Student: The target is the bacterial ribosome assembly RNA-binding protein YhbY.

Target sequence: MITTKQRSQLKALANTLKPTVIIGKGDLTDNIINEIEVGLYNHEIVKVSALKSCESSARDMCDDVCRVLGCDPVIVVGNRFVVYKPTDKKDFEHLL

Starting antibody Fv: VH: QVQLQQSGPELVKPGASVKISCKASGYTFTDYAMSWVKQRPGEGPEWIGRIYPLIDLTSSTGKFKDKATLTADKSSNTAYIHLSSLTSEDSAVYFCAREGRSLFPDYWGQGTTLTVSS VL: DIQMTQSPASLSASVGEAVTITCRLSENVDDLFAWYQQKQGKSPQLLVYRADRLGEGVPSRFSGSGSGTQFSLKINSLQPEDFGTYYCQHYYNSILTFGGGTKLEIK

Backbone model:
């Protein structure tokens, strides 16, 4: 998986990201998993925000997403988490 | 080597239920979603739905919502589809297929033929 | 619902010829598109994923192209083992949808 140095690089980038995936009542759903996977394919990094209505914590959902999608956790802060996965999208300039 | 071994053919009467199994080997079962696909004779494949075994999360199309129930047993690396209230329209070959990391079924089971006949 | 039209429905060709099969969709699916080969009595086999990437072990005479709403599968120099049925498949909003198929027969 990513190294400590690589995670530090991604944390800096993550601070500038706006959440593109919002998790609400129902916690992780197939649609949410799909939104994150597509976001990882297109951008390699996705910031996710969990609304107050979630039963699971952002950390627990981040852990589940990483196991399901084979991605790496970058940071979990409050109700948000950021995940990373290198993309095989053509002509993509990789973040790492 | 990835393998998906399905249970044998089923001959059942209308109104009955059936459970088809798909045993996975050669990879970490909980790392991939498992799709189920129906194919009637002379027709193209029709996607039923998927299960994420790690978190026991399922989804299916509206057509199959009340017909099919998807489950998985992580201890035996086996996915299941339970089909209920069977009619002749349910006669088909049913496939399990692993969804690859690129979002596409990459490995398929051999298929299980279900015949619903009075 | 995304409408998908696979054409032709059937195709006759000789060994050594080239053929092209197409799928058109009513909605943009980017490159979330695949092609499968199915021989009678067997399960489908992945040929092309992400529109133009060959599956593992797939001969180079197969190629996929397209993006968005129109996709093609080309088979150069047909071999006897290439006869069978071909299906396109798209992924959209978590749903996998297969085309109606193209039966490729020996001429």
């Amino acid at each position: 998986m990513i190294t400590t140095k690589q995670r530090s690089q991604l944390k800096a980038l993550a601070n500038t990201l706006k959440p593109t995936v919002i998790i609400g009542k129902g916690d992780l759903t197939d649609n949410i998993i799909n939104e994150i996977e597509v976001g990882l394919y297109n951008h390699e990094i996705v910031k996710v925000s969990a609304l107050k209505s979630c039963e699971s914590s952002a950390r627990d959902m981040c852990d589940d997403v990483c196991r399901v999608l084979g991605c790496d956790p970058v940071i979990v802060v409050g109700n948000r988490f950021v995940v990373y996965k290198p993309t095989d999208k053509k002509d993509f300039e990789h973040l790492l | 080597q990835v393998q998906l071994q399905q249970s044998g053919p089923e001959l059942v009467k209308p109104g009955a239920s059936v459970k088809i199994s798909c045993k996975a080997s050669g990879y970490t079962f909980t790392d991939y979603a498992m799709s189920w696909v129906k194919q009637r004779p002379g027709e193209g494949p029709e996607w039923i739905g998927r299960i994420y075994p790690l978190i026991d999360l399922t989804s299916s199309t509206g057509k199959f919502k009340d017909k099919a129930t998807l489950t998985a047993d992580k201890s035996s690396n086996t996915a299941y589809i339970h089909l209920s209230s069977l009619t002749s329209e349910d006669s088909a070959v049913y496939f399990c297929a692993r969804e690859g990391r690129s979002l596409f079924p990459d490995y398929w089971g051999q298929g299980t033929t279900l015949t619903v006949s009075s | 619902d995304i409408q998908m039209t696979q054409s032709p429905a059937s195709l006759s060709a000789s060994v050594g010829e080239a053929v092209t099969i197409t799928c058109r969709l009513s909605e943009n699916v980017d490159d979330l598109f695949a092609w499968y080969q199915q021989k009678q009595g067997k399960s489908p086999q992945l040929l092309v994923y992400r529109a133009d990437r060959l599956g593992e072990g797939v001969p180079s005479r197969f190629s996929g192209s397209g993006s968005g709403t129109q996709f093609s599968l080309k088979i150069n120099s047909l071999q006897p083992e290439d006869f069978g049925t071909y299906y396109c498949q798209h992924y959209y909003n978590s749903i996998l949808t297969f085309g109606g198929g193209t039966k490729l027969e020996i001429k």

Tutor: All structures and outcomes here are computed predictions, assessed at the interface, rather than measurements.

Student: Numbering each chain sequentially, what does heavy-chain Leu57→Tyr/light-chain Asp31→Trp/light-chain Arg50→Phe do? Leu57 rests on target Leu28 and Thr29, while the other two contact target Tyr41.

Tutor: Predicted binding is greatly reduced, with no reliable pose. Three aromatic rings may crowd the interface, but none can be blamed individually.

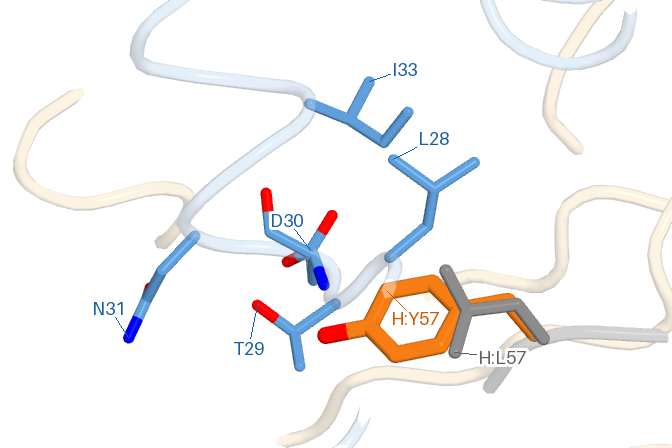
Heavy-chain Leu57→Tyr is overlaid on the parent's pose near target Leu28 and Thr29, with the old side chain gray, the new orange and target residues blue. Throughout, dashed lines are the polar contacts of just the one model drawn; some don't hold up in repeat predictions, and the text doesn't count them.

Student: And light-chain Asp31→Lys alone? The aspartate hydrogen-bonds to target Tyr41.

Tutor: This mutant badly underperforms in silico and cannot be placed confidently. A long, positive side chain may suit this spot poorly, since it cannot accept a hydrogen bond from the tyrosine.

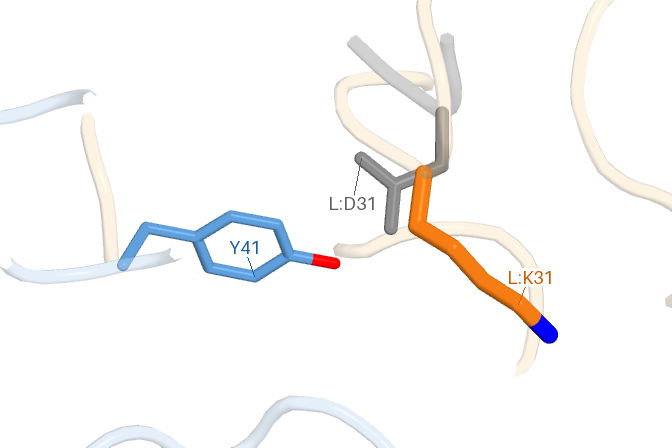
Light-chain Asp31→Lys is shown with target Tyr41.

Student: Light-chain Arg53, in CDR-L2, forms a salt bridge with target Asp88 and hydrogen-bonds to its backbone. What about Arg53→His?

Tutor: Predicted binding drops sharply, and the pose is uncertain. The rigid ring may fit awkwardly, though there are no dependable contacts to explain the result.

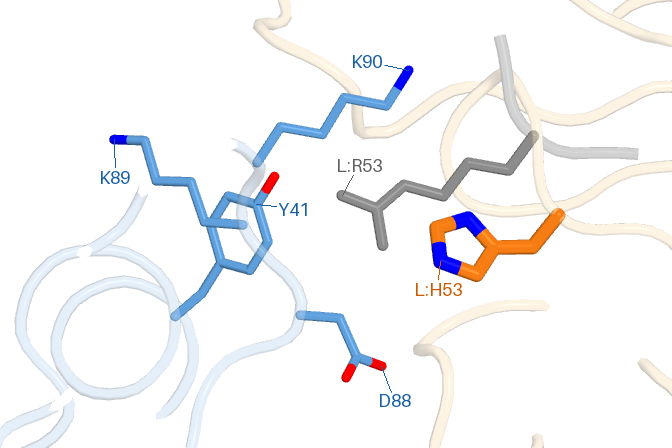
Light-chain Arg53→His appears with target Tyr41, Asp88 and Lys90.

Student: How does heavy-chain Leu54→Ala fare? This CDR-H2 leucine lies against target Arg67.

Tutor: It underperforms in silico, leaving no trustworthy pose. Alanine is probably too short to cover the nonpolar stem of the arginine.

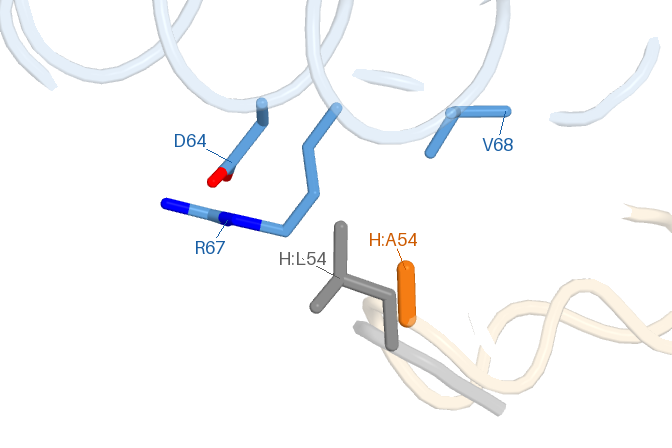
Heavy-chain Leu54→Ala is shown near target Asp64, Arg67 and Val68.

Student: Consider heavy-chain Arg50→Lys/heavy-chain Tyr52→Phe/light-chain Asp31→Gly. Arg50 makes a salt bridge to target Asp30, Tyr52 hydrogen-bonds to it while touching Ile33 and Val68, and light-chain Asp31 bonds to target Tyr41.

Tutor: Predicted binding is much reduced, and no convincing pose emerges. Lysine keeps the charge but lacks arginine's flat bonding group, and phenylalanine lacks the hydroxyl. Both could loosen the hold on target Asp30, although the glycine may contribute too.

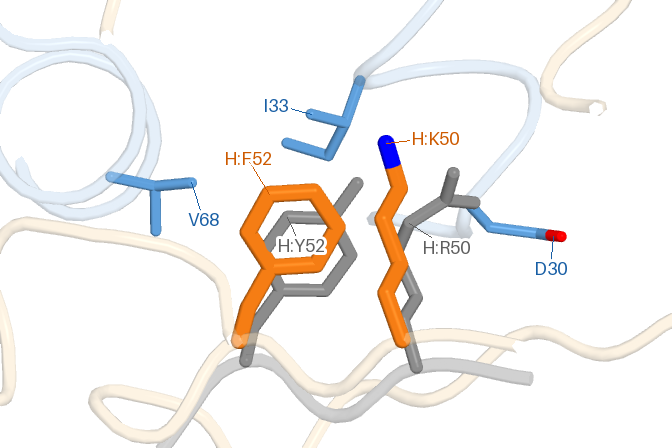
Heavy-chain Arg50→Lys and Tyr52→Phe appear with target Asp30, Ile33 and Val68.

Student: What about heavy-chain Arg101→His/heavy-chain Ser102→Asn/light-chain Tyr91→Gln? In CDR-H3, Arg101 hydrogen-bonds to the backbone of target Val68 and Ser102 has no stable contact. Tyr91 lies against target Asn34 and hydrogen-bonds to it.

Tutor: Predicted binding is improved, so this becomes the parent. His101 has no lasting contact, Asn102 meets target Glu37, and Gln91 keeps a hydrogen bond to Asn34. Light-chain Arg50 gains a salt bridge to target Glu37. The antibody may sit better against this helix, but the credit belongs to the set.

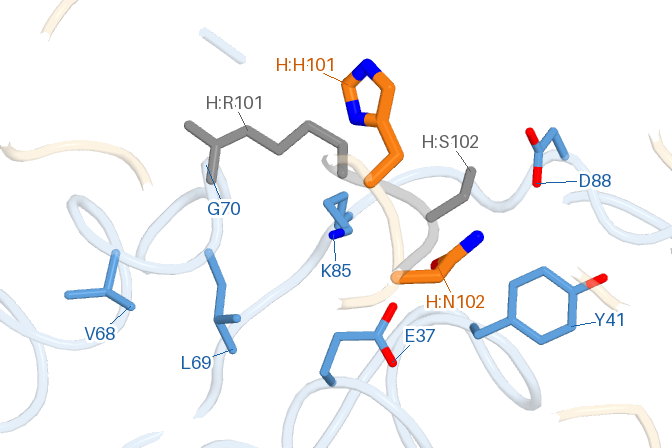
Heavy-chain Arg101→His and Ser102→Asn are shown near target Glu37, Val68 and Leu69.

Student: Light-chain Gln91 now bonds to target Asn34. What does Gln91→Pro do?

Tutor: The mutant underperforms the parent in silico. Proline makes no consistent contact, and light-chain Ser94 loses a hydrogen bond to target Asn31. Proline has no polar side chain and may also distort CDR-L3.

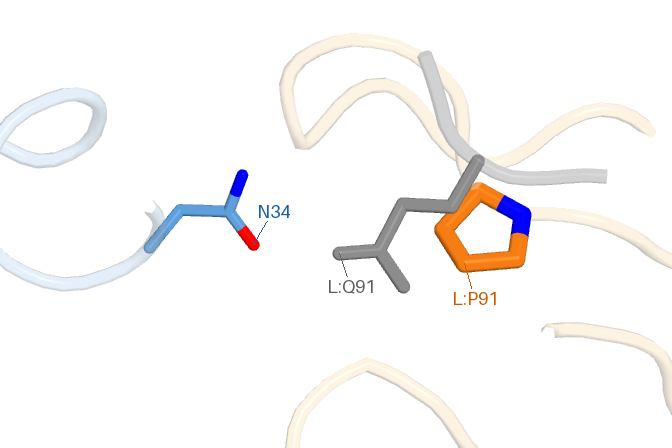
Light-chain Gln91→Pro is shown with target Asn34.

Student: And light-chain Arg53→Asn, at the arginine paired with target Asp88?

Tutor: Predicted binding is greatly improved, and the mutation is carried forward. Asn53 hydrogen-bonds to target Tyr41, while light-chain Asp31 gives up that bond. Heavy-chain His101 gains a backbone hydrogen bond with target Lys85, and heavy-chain Leu103 reaches target Leu69. The salt bridge was evidently dispensable. A compact amide may let the loops settle where arginine and histidine do not.

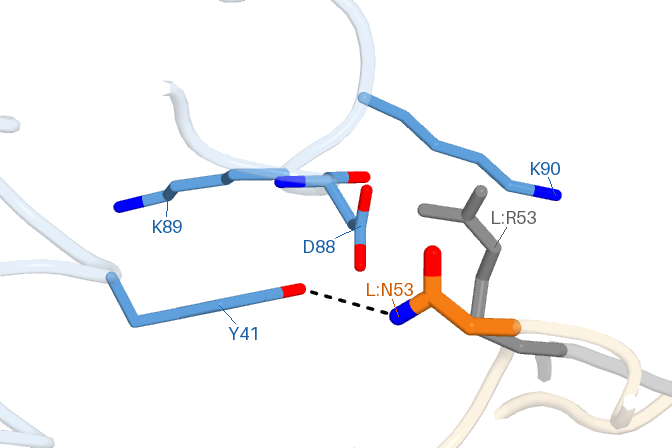
Light-chain Arg53→Asn appears with target Tyr41, Asp88 and Lys90.

Student: How about heavy-chain His101→Lys/heavy-chain Asn102→Ser/light-chain Asp52→Ser? His101 now rests on target Leu69 and Gly70, Asn102 grazes Glu37, and Asp52 touches Lys90.

Tutor: It underperforms by a wide margin in silico. Lys101 forms a salt bridge with target Asp88, and the serines make backbone hydrogen bonds with target Glu37 and Lys90. These may not repay the lost histidine packing, though no mutation is isolated.

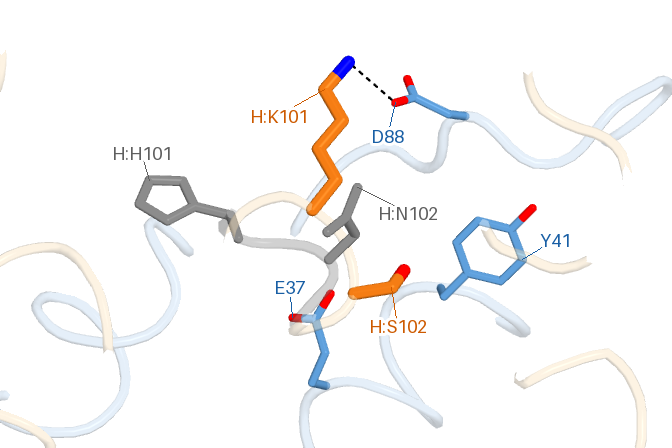
Heavy-chain His101→Lys and Asn102→Ser appear near target Glu37 and Asp88, with the parent overlaid on the new pose.

Student: What happens with heavy-chain Arg50→Pro, at the salt bridge to target Asp30?

Tutor: Predicted binding falls steeply, with no credible pose. Proline removes the charge and could disturb the strand leading into CDR-H2. The earlier lysine mutant kept the charge, so arginine's shape may matter too.

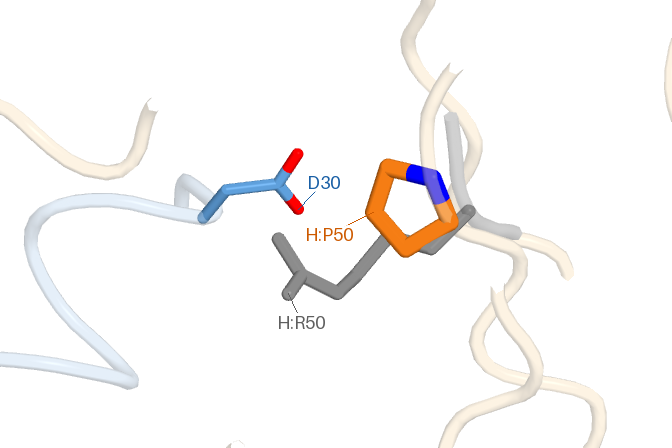
Heavy-chain Arg50→Pro is shown with target Asp30.

Student: Take heavy-chain Tyr52→Asn/heavy-chain Ile55→Tyr/light-chain Asp31→Phe. Tyr52 contacts target Asp30, Ile33 and Val68, Ile55 touches Leu28 and Asp64, and light-chain Asp31 only brushes target Tyr41 and Asn42.

Tutor: Predicted binding is strongly reduced. Tyr55 keeps the same neighbours and Phe31 leans on target Tyr41, but Asn52 merely skims target Val68, and light-chain Asn53 loses its hydrogen bond. Losing both the ring and hydroxyl of Tyr52 is a plausible cause, though not tested alone.

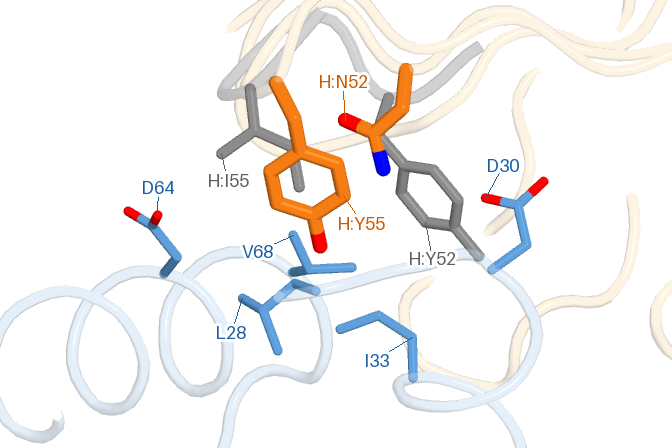
Heavy-chain Tyr52→Asn and Ile55→Tyr appear near target Leu28, Asp30, Asp64 and Val68.

Student: Heavy-chain Leu57 rests against target Thr29. What does Leu57→Phe give?

Tutor: It falls far behind the parent in silico and has no dependable pose. The space beside this target loop may accommodate a branched aliphatic chain but not a ring.

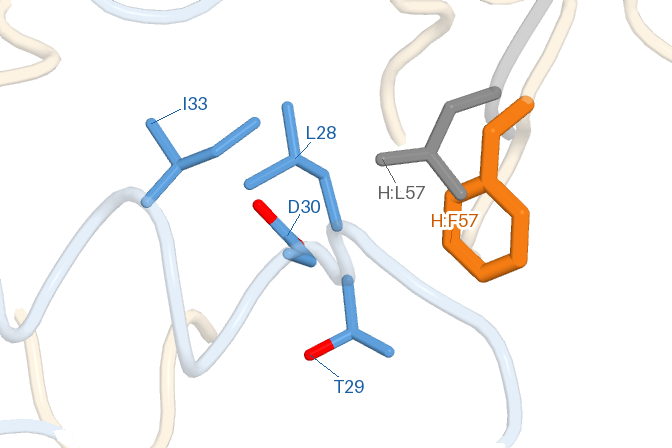
Heavy-chain Leu57→Phe is overlaid on the parent's pose near target Leu28 and Thr29.

Student: And heavy-chain Thr30→Ala/heavy-chain Asp106→Asn/light-chain Asp30→Asn? Thr30 hydrogen-bonds to target Arg67, and neither aspartate has a stable contact.

Tutor: This mutant outperforms in silico and becomes the parent. Ala30 hardly reaches target Arg67, and neither asparagine makes steady contact. Heavy-chain Leu54 and His101 gain contacts with target Val68, while light-chain Ser94 trades its bond to target Asp30 for one to Asn34. Removing negative charge near an acidic surface may help, but direct contacts do not explain the gain.

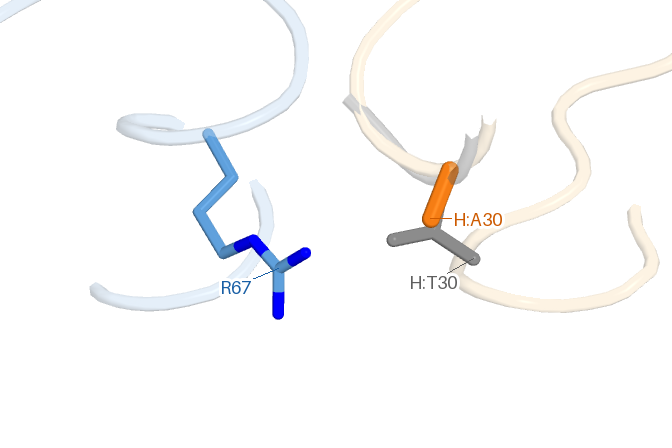
Heavy-chain Thr30→Ala is shown with target Arg67.

Student: What about heavy-chain Ser59→Ile/heavy-chain Leu103→Phe/light-chain Gln91→Arg? Ser59 hydrogen-bonds to target Asp30, Leu103 sits against Asn34, Glu37 and Leu69, and Gln91 now just brushes Asn34.

Tutor: Predicted binding is reduced. Arg91 bonds to target Asn34 and forms a salt bridge with Glu37. However, Ile59 touches target Asp30 without a hydrogen bond, and Phe103 shifts from target Leu69 toward Val38 and Tyr41. These losses may outweigh the new ion pair.

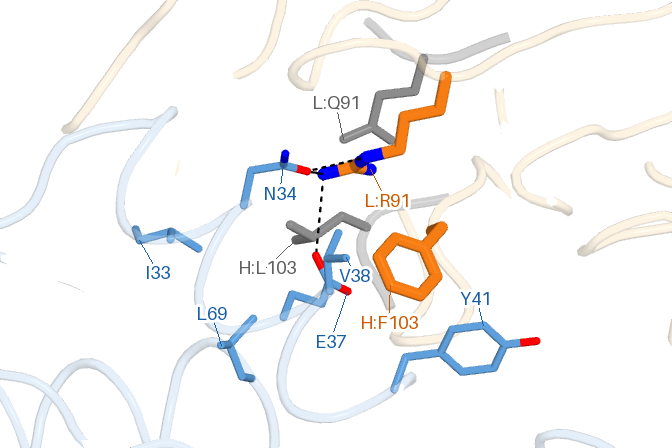
Heavy-chain Leu103→Phe and light-chain Gln91→Arg appear near target Asn34, Glu37, Tyr41 and Leu69.

Student: How does heavy-chain Leu57→Tyr do by itself? The leucine still touches target Thr29.

Tutor: Predicted binding is severely reduced, and the pose cannot be trusted. Together with the phenylalanine result, this suggests that aromatic bulk fits poorly here, with or without a hydroxyl.

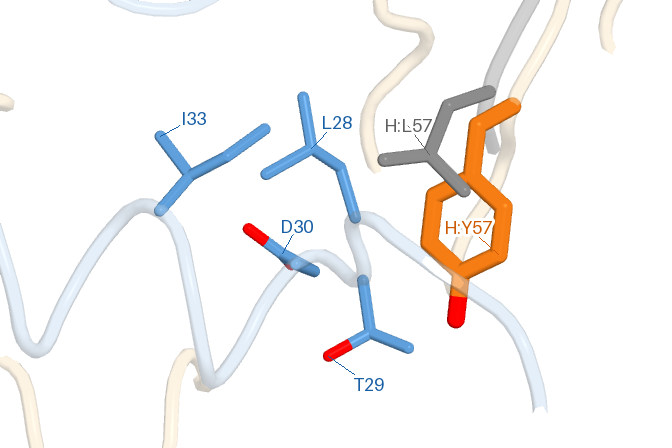
Heavy-chain Leu57→Tyr is overlaid on the parent's pose near target Thr29 and Asp30.

Student: Consider heavy-chain Ile55→Met/light-chain Leu32→Val/light-chain Ser94→Tyr. Ile55 touches target Leu28 and Asp64, Leu32 touches Val38, and Ser94 hydrogen-bonds to target Asn31 and Asn34.

Tutor: Predicted binding is essentially unchanged, so the parent stays. Met55 lies against target Asp64 and Val68, Val32 scarcely reaches Val38, and Tyr94 covers target Asp30, Asn31 and Asn34. New packing may offset the lost hydrogen bonds.

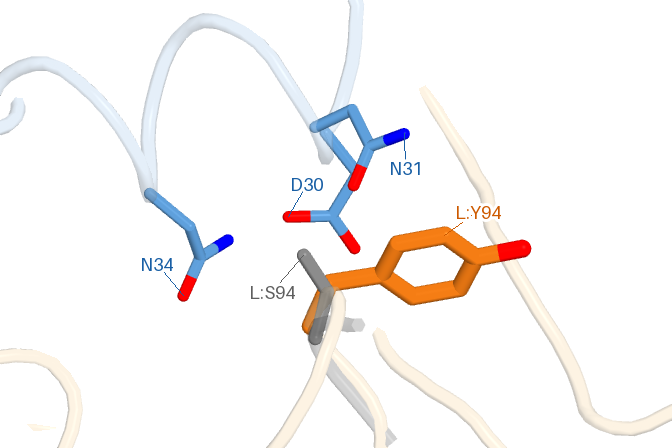
Light-chain Ser94→Tyr is shown with target Asp30, Asn31 and Asn34.

Student: And light-chain Arg50→Val, where the arginine lies against target Tyr41?

Tutor: It performs about like the parent in silico and is not kept. Valine still packs against the ring, and light-chain Asp31 replaces Asn53 as the tyrosine's hydrogen-bond partner. Packing probably matters more than charge at this position.

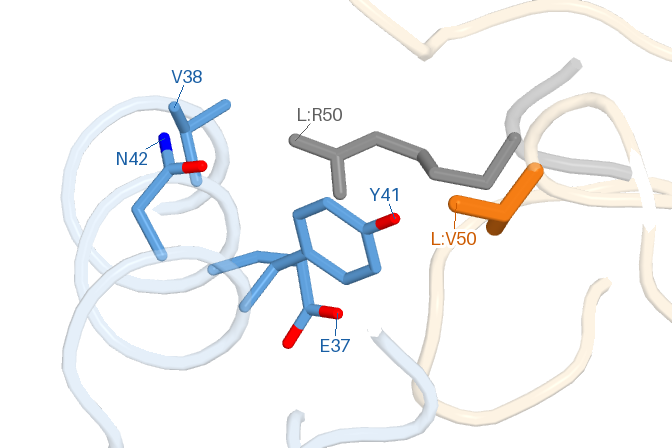
Light-chain Arg50→Val appears near target Glu37, Val38 and Tyr41.

Student: What does light-chain Leu32→Val do alone? The leucine contacts target Val38.

Tutor: Predicted binding is about the same, and the parent is retained. The shorter valine loses steady contact, and light-chain Asn53 no longer bonds to target Tyr41. Neither contact seems indispensable.

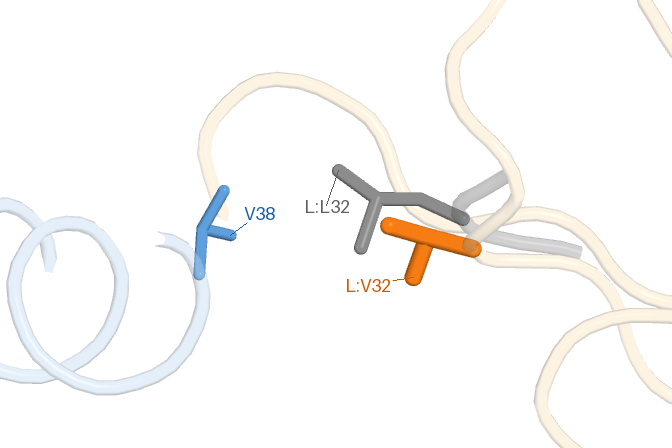
Light-chain Leu32→Val is shown with target Val38.

Student: Which design is best overall?

Tutor: The one combining heavy-chain Thr30→Ala/Arg101→His/Ser102→Asn/Asp106→Asn with light-chain Asp30→Asn/Arg53→Asn/Tyr91→Gln. It far outperforms the starting antibody in silico, and its modelled interface is confident.

Final sequence: VH: QVQLQQSGPELVKPGASVKISCKASGYTFADYAMSWVKQRPGEGPEWIGRIYPLIDLTSSTGKFKDKATLTADKSSNTAYIHLSSLTSEDSAVYFCAREGHNLFPNYWGQGTTLTVSS VL: DIQMTQSPASLSASVGEAVTITCRLSENVNDLFAWYQQKQGKSPQLLVYRADNLGEGVPSRFSGSGSGTQFSLKINSLQPEDFGTYYCQHQYNSILTFGGGTKLEIK

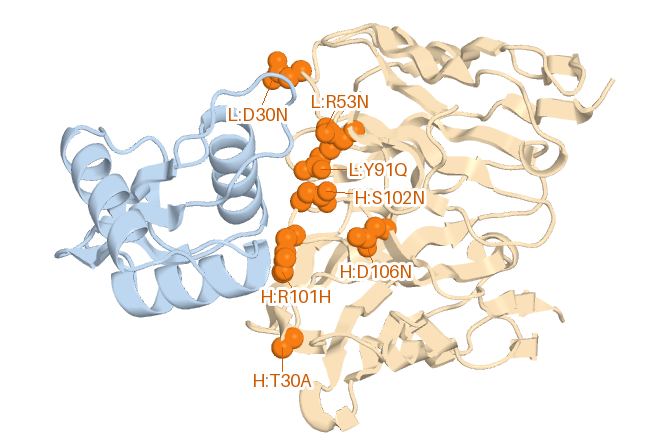
The final complex shows the target in pale blue, the antibody in pale orange and the side chains that differ from the start as orange spheres.

Student: So what does this target want from a binder?

Tutor: The predictions favor surrounding target Asp30 with a positive charge and hydroxyl donors, supplied by heavy-chain Arg50, Tyr52 and Ser59. Beside them, they favor leucine at heavy-chain 54, against target Arg67 and Val68, and at heavy-chain 57, against target Thr29. Heavy-chain His101 and Leu103 cover target Leu69 and its surroundings, although their roles are not tested singly.

On the light chain, the clearest single gain comes from a small amide at position 53, near target Tyr41. A polar residue at light-chain 91, near target Asn34, is preferred to proline. Light-chain 32 and 50 tolerate valine, and light-chain 94 may accept a ring.

The predictions argue against aromatics at heavy-chain 57, alanine at heavy-chain 54, proline at heavy-chain 50, lysine at light-chain 31 and histidine at light-chain 53. They also caution against giving up packing for a salt bridge, since snug fit and the network around target Asp30 appear to count for more.